A lone cysteine sits in a helix of the target, an ArsR-family transcriptional regulator, on a surface that mixes hydrophobic and charged residues. The binder is a nanobody, numbered sequentially along its chain rather than by an antibody scheme. All structures and binding outcomes here come from computation, not experiment.

Target: MDVFEAVAEPHRRALLDLLVERERAAGELVACLPDLSQPAVSRHLRILREVGLVEMRPDGQRRMYALRADGLVEIDEWISRYRRYWPTHLDAIERHLADTHGTEKGVQKP

Starting nanobody: DVQLQESGGGSVQAGGSLTLSCTASGLDIRYYIMGWYRQAPGKERELIATIFILGTIIYKDSVQGRFIITRDNTGDNTKSTVTLQMNRLKPEDTAVYYCNTVNLRTGAQTWGQGTRVTVSS

A model of the two together, with the target as the first chain:
């Protein structure tokens, strides 16, 4: 399983969301996903660890999980190659601010 | 000291749509998960949709593709409105719907008062 397949599953994305601010104990993560059993959460965490998105550190009897700093680089590099094909509302706003402030000419086409 | 204000709900025929709204205030939205539960008569309260602090969404399988949860945060991270758009409603969606928040620092939950949704054949 690669990083792209790992993040396609919504519970794994929710686990990553929970870890953005700080590391968390496995029990905290289980409590935040009440639709899953503890073994199901543990399986998702193992997958995330195996693909390099999270790290696990023992802390006494607890297992602490954190985002791995370089874990998402592959996805960021992949999506960056496509960003130039679809302008965003932000890009349009930045162009208009660079021209003149306070004039809204940027009609965003879908 | 979180306060929830729910609105929406009511009665609709099968196939119809309803929108529920929940505004949470008195919180730092960076640390709160928000979601919707429902409880049908004689059944356990069940989680149906959750939106996490960075916008990841999880739906219960029975509502996936019909219900849409969205979150709109206003101002300075002290107020958040979560909307549940319920489409193609079925009689089995009849329940009291509860807005829920979870404080990630303490684990404390706050519940709305509940909003009745009735779907008739």
């Amino acid at each position: 399983m690669d990083v792209f397949e790992a993040v396609a599953e919504p519970h794994r994305r929710a686990l990553l969301d929970l870890l953005v601010e700080r590391e968390r104990a496995a029990g905290e993560l289980v409590a935040c996903l009440p639709d899953l059993s503890q073994p199901a959460v543990s399986r998702h965490l193992r997958i995330l660890r195996e693909v390099g998105l999270v790290e696990m550190r023992p802390d006494g009897q607890r297992r602490m999980y954190a985002l791995r700093a370089d874990g998402l680089v592959e996805i960021d590099e992949w999506i960056s190659r496509y960003r130039r094909y679809w302008p965003t509302h932000l890009d349009a706003i930045e162009r208009h601010l660079a021209d003149t402030h306070g004039t809204e000419k940027g009609v965003q086409k879908p | 000291d979180v306060q929830l204000q729910e609105s929406g709900g009511g009665s609709v025929q099968a196939g119809g749509s309803l929108t529920l709204s929940c505004t949470a205030s008195g919180l730092d939205i960076r640390y709160y998960i928000m979601g919707w539960y429902r409880q049908a008569p004689g059944k356990e309260r069940e989680l149906i949709a959750t939106i996490f602090i960075l916008g990841t969404i999880i739906y219960k399988d029975s509502v996936q593709g019909r219900f849409i949860i969205t979150r709109d945060n206003t101002g300075d991270n002290t107020k958040s409105t979560v909307t549940l758009q319920m489409n193609r409603l079925k009689p089995e969606d009849t329940a009291v719907y509860y807005c829920n928040t979870v404080n990630l620092r303490t684990g404390a939950q706050t519940w709305g008062q509940g909003t009745r949704v009735t779907v008739s054949s």

The starting nanobody, which the modelling cannot place reliably on the target, is the first working design.

Q: What does Y31A/L54P do, in CDR1 and CDR2?

A: Neither original residue has a known partner. The variant ranks lower and is dropped. Its position is also uncertain, so contacts cannot explain the loss.

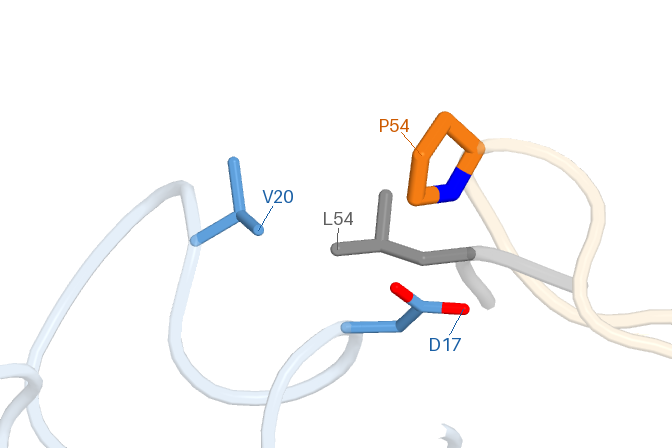
L54P near target D17 and V20, with old side chains gray, new ones orange and target residues blue. In every panel, a dashed line is a polar contact in that particular model; the text follows the consensus of the predictions, so the two can differ.

Q: How does F52K/I58V fare?

A: Both CDR2 residues start without defined contacts. This pair is predicted to bind more weakly and is discarded. Again, there is no dependable structure to interpret.

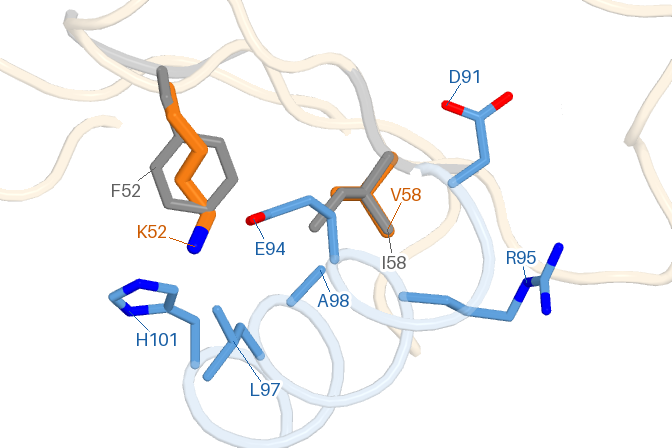
F52K/I58V near target D91, E94, R95 and L97, with the old binder overlaid on the new pose.

Q: What about F52Y/V102L/A108E, spanning CDR2 and CDR3?

A: These residues have no established partners either. The modelled interface improves, and the variant becomes the working design. A credible pose appears: Y52 lies against target A14, D17 and L18 and hydrogen-bonds to the C32 backbone. L102 also meets C32, while E108 finds no lasting partner. Tyrosine's hydroxyl may anchor the pose, though no edit can be credited alone.

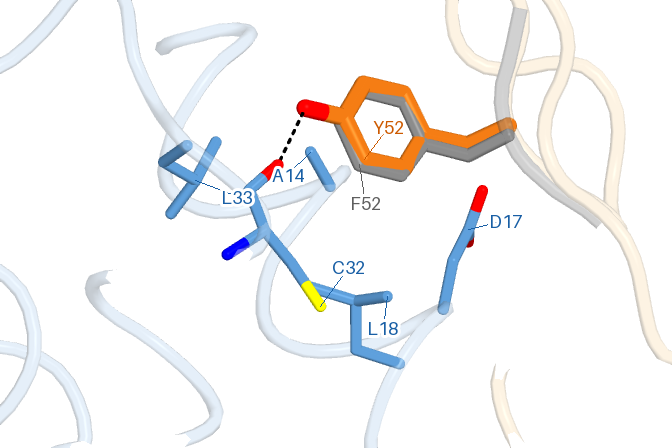
F52Y among target A14, D17, L18, C32 and L33.

Q: What follows from I53T in CDR2?

A: I53 only grazes target D17. The result is a large predicted gain, and the edit is kept. T53 grazes D17 too, so contacts do not explain it; a smaller, polar residue may suit the loop's shape or solvent exposure.

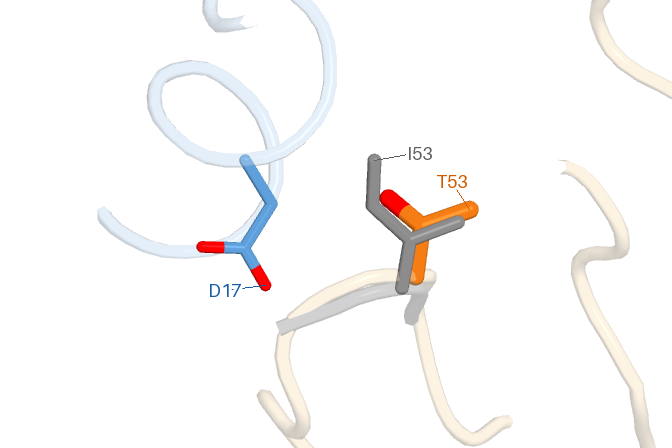
I53T beside target D17.

Q: How does Y31R/L54N/I58H compare?

A: Y31 rests on target E21, L54 on D17 and V20, and I58 on P10 and H11. The variant ranks far lower and is dropped. It can no longer be placed reliably, perhaps because polar groups replace several packing surfaces at once.

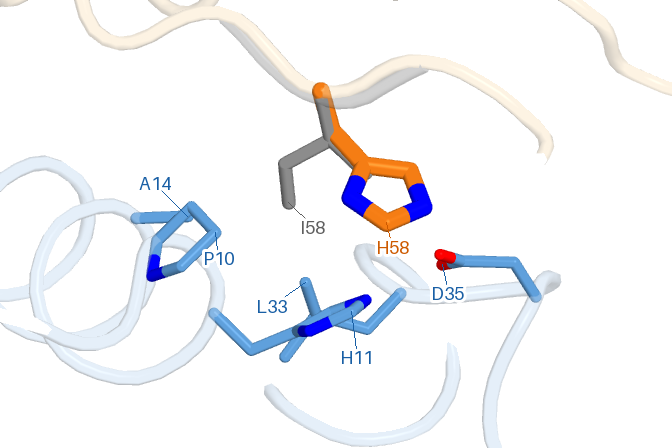
I58H near target P10, H11 and A14, overlaid on the earlier design's pose.

Q: What happens with L102Y/L104I in CDR3?

A: L102 touches target C32, and L104 lies against L18 and R24. The pair is predicted to bind more tightly, and both edits carry forward. The new residues keep those partners, I104 adds a backbone hydrogen bond to R24, and binder R105 now meets target E21. Together, the edits may seat the loop more snugly.

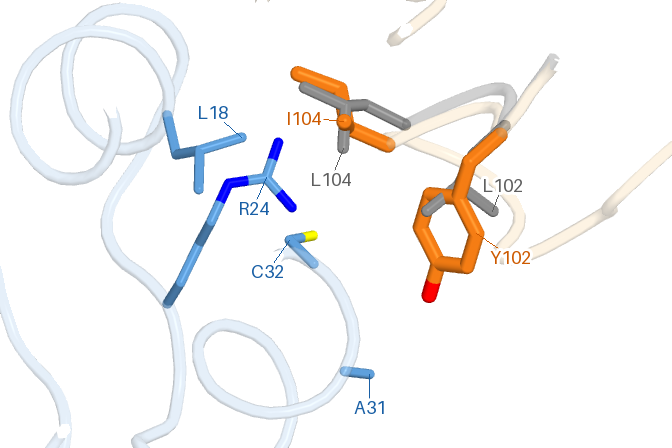
L102Y/L104I with target L18, R24, A31 and C32.

Q: Where does Y31K/Y52V/L54M land?

A: Y31 contacts target E21, and L54 contacts D17 and V20. Y52 covers target A14, L18 and L33 while bonding to the C32 backbone. The modelled interface deteriorates sharply, so the working design stands. K31 only brushes E21, and M54 keeps its partners, adding a backbone bond to D17. V52 loses L33 and the C32 bond, a plausible but unisolated cause.

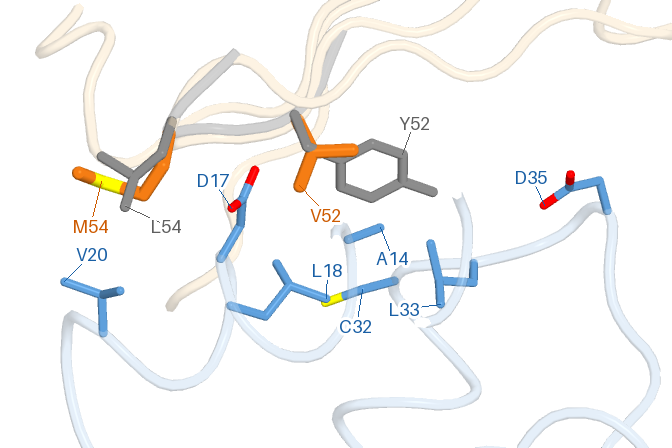
Y52V/L54M near target A14, D17, L18, V20, C32 and L33.

Q: And Y31L/T56N?

A: Y31 leans on target E21. T56 lies against R13 and A14 and hydrogen-bonds to D17 through both side chain and backbone. This variant is expected to be a weaker binder and is set aside. L31 retains E21; N56 keeps the D17 bonds and adds one to R13, but leaves A14. Binder L47 also loses target P34. Close fit may matter more than an extra hydrogen bond.

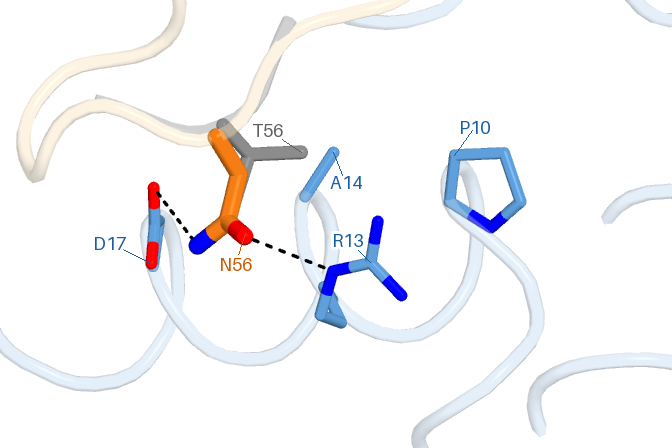
T56N with target P10, R13, A14 and D17.

Q: What does Y52K do alone?

A: Y52 spans target A14, L18 and L33 and bonds to the C32 backbone. The edit brings a large predicted loss and is rejected. No reliable pose remains, probably because a flexible, charged chain is a poor substitute for a ring in this hydrophobic patch.

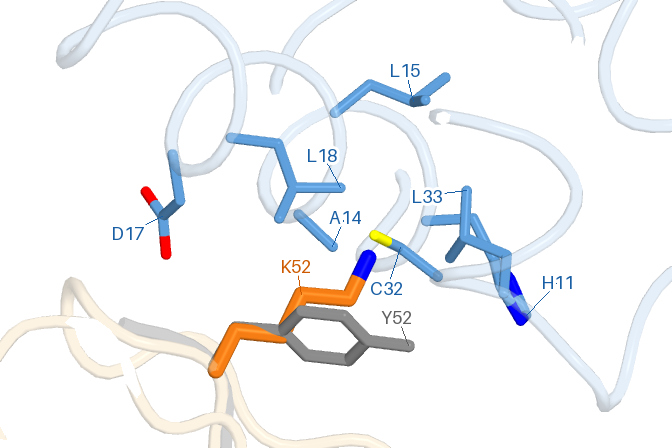
Y52K near target A14, L18, C32 and L33, overlaid on the earlier design's pose.

Q: How does T56I/R105P turn out?

A: T56 touches target R13 and A14 and hydrogen-bonds to D17, while R105 forms a salt bridge with E21. The variant is predicted to bind much more weakly and is dropped. Its placement becomes uncertain. Neither new side chain can bond to a carboxylate, and proline constrains the backbone, so either edit could be responsible.

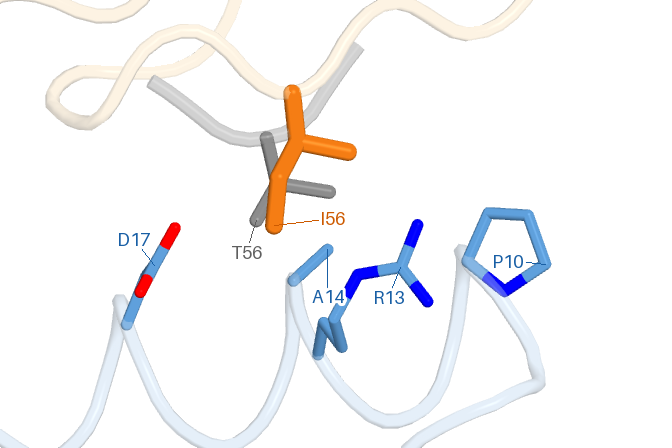
T56I near target P10, R13, A14 and D17.

Q: What is the effect of I58H by itself?

A: I58 sits against target P10 and H11. The variant ranks far lower and is not kept. The nanobody shifts: H58 meets target E23 instead, and Y52 loses L18 and its C32 bond. Isoleucine's nonpolar fit probably helps hold the whole binder in register.

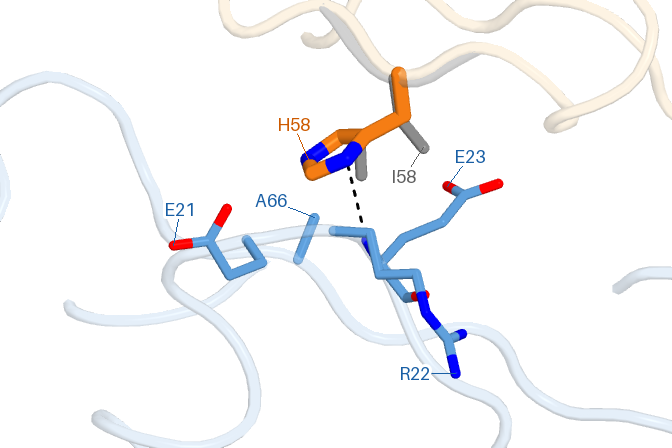
I58H near target E21, R22 and E23, with the old binder overlaid on the new pose.

Q: What comes of Y52M/I57L/I104V?

A: Y52 has its hydrophobic patch and C32 bond, I57 skims target P10, and I104 holds L18 and R24. A large predicted loss leaves the working design unchanged. L57 and V104 retain their predecessors' contacts, with V104 also reaching C32, but binder I58 loses P10. M52 covers the patch without the hydrogen bond, hinting that hydrophobic bulk is not enough.

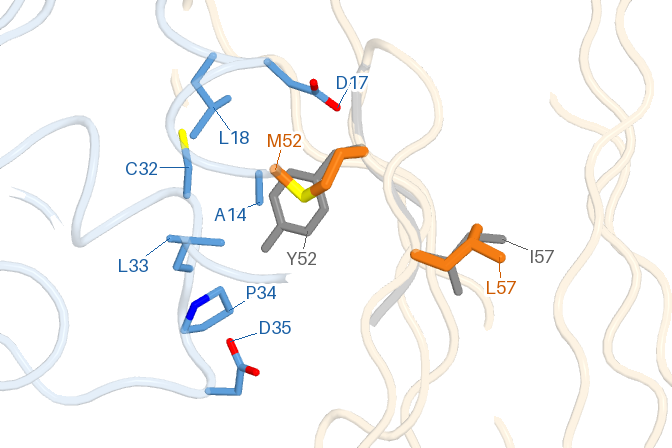
Y52M/I57L near target A14, D17, L18, C32 and L33.

Q: How does Y52F/G55D/R105K perform?

A: Y52 bonds to the target's C32 backbone, G55 lightly touches D17, and R105 pairs with E21. The variant is expected to be a much weaker binder and is discarded. F52 covers the patch but cannot make the bond, K105 loses the salt bridge, and D55 has no stable partner. Binder I33, L54 and T56 also lose interactions. Repulsion between D55 and target D17 may contribute, but the causes are entangled.

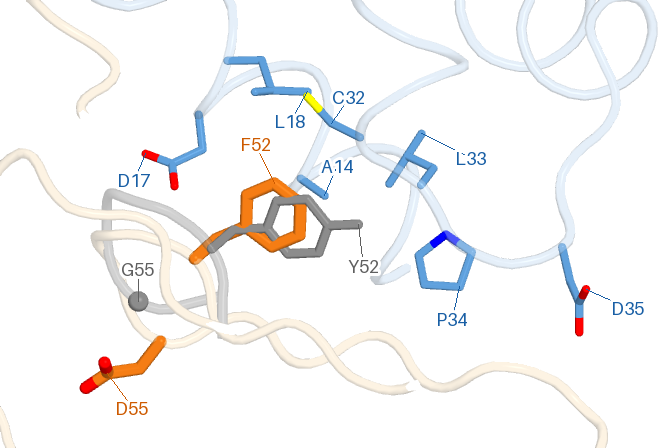
Y52F/G55D near target A14, D17, L18, C32 and L33.

Q: What about Y52L/G55K?

A: Y52 occupies the patch beside target C32, and G55 skims D17. The modelled interface deteriorates badly, and neither edit is kept. No trustworthy pose emerges. Leucine lacks the hydroxyl, and the loop may need glycine's flexibility, even with an acid nearby for lysine to pair with.

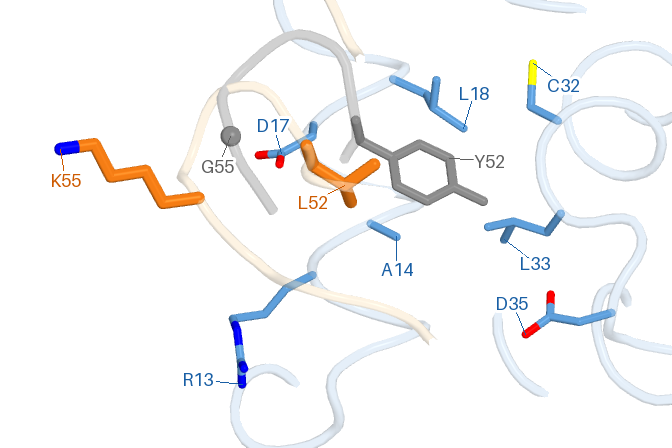
Y52L/G55K near target R13, A14, D17, L18 and C32.

Q: What does Y31K do on its own?

A: Y31 rests against target E21. Predicted binding is about unchanged, and the working design keeps tyrosine. K31 only brushes E21, forming no salt bridge, while binder I104 gains contact with E21 and R105 nears the like-charged target R22. The position appears tolerant, which points to the other edits in Y31K/Y52V/L54M as the source of that loss.

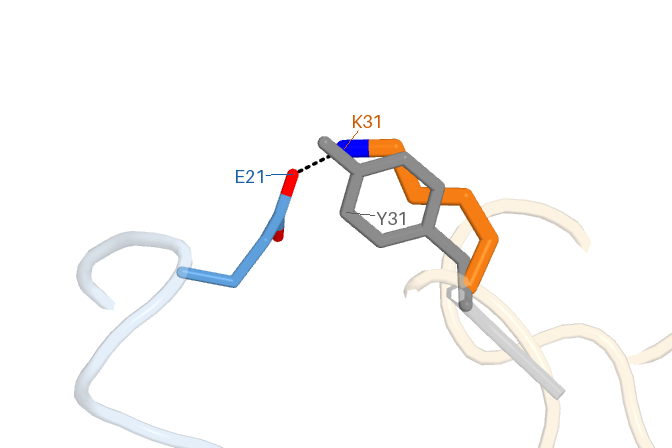
Y31K beside target E21.

Q: What does I33R do in CDR1?

A: Binder I33 nestles against target L18 and C32. The variant ranks far lower and is rejected. It has no dependable pose, probably because a long, charged side chain fits poorly against these nonpolar neighbors.

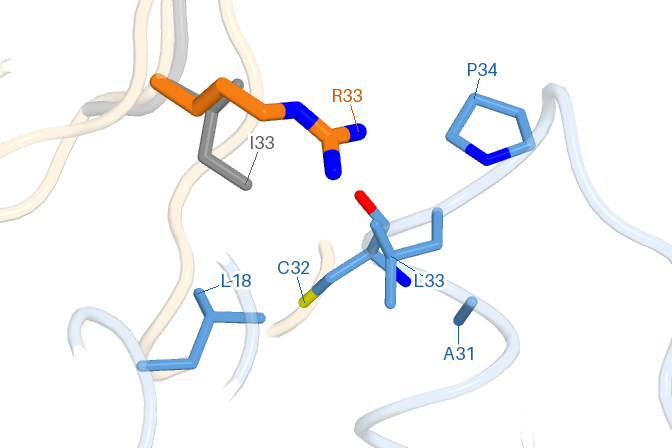
I33R near target L18, A31, C32 and L33, overlaid on the earlier design's pose.

The best design overall carries F52Y/I53T/V102Y/L104I/A108E. It has a confidently modelled interface and is predicted to bind far more tightly than the start.

Final nanobody: DVQLQESGGGSVQAGGSLTLSCTASGLDIRYYIMGWYRQAPGKERELIATIYTLGTIIYKDSVQGRFIITRDNTGDNTKSTVTLQMNRLKPEDTAVYYCNTYNIRTGEQTWGQGTRVTVSS

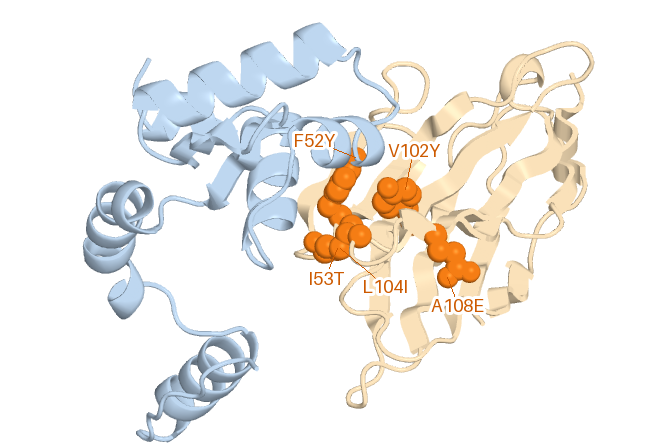
The final complex, with the target pale blue, the binder pale orange and side chains that differ from the start as orange spheres.

The predictions favor a hydrophobic center over target A14, L18, C32 and L33. Binder Y52 supplies a ring there and a hydroxyl for the C32 backbone, supported by I33, Y102 and I104, whose backbone bonds to target R24. Nonpolar side chains extend the interface: binder I58 against P10 and H11, L54 against D17 and V20, and framework L47 against P34 and D35.

The target's acids appear to favor a compact hydrogen-bonding T56 for D17 and an arginine at binder position 105 for E21, although both were only changed alongside other residues. Threonine is strongly preferred to isoleucine at binder position 53, while position 31 tolerates lysine. The modelling argues most directly against a positive charge at binder position 33 or 52 and against histidine at 58. Every variant that replaces Y52 or G55 ranks far lower, so both are best left in place.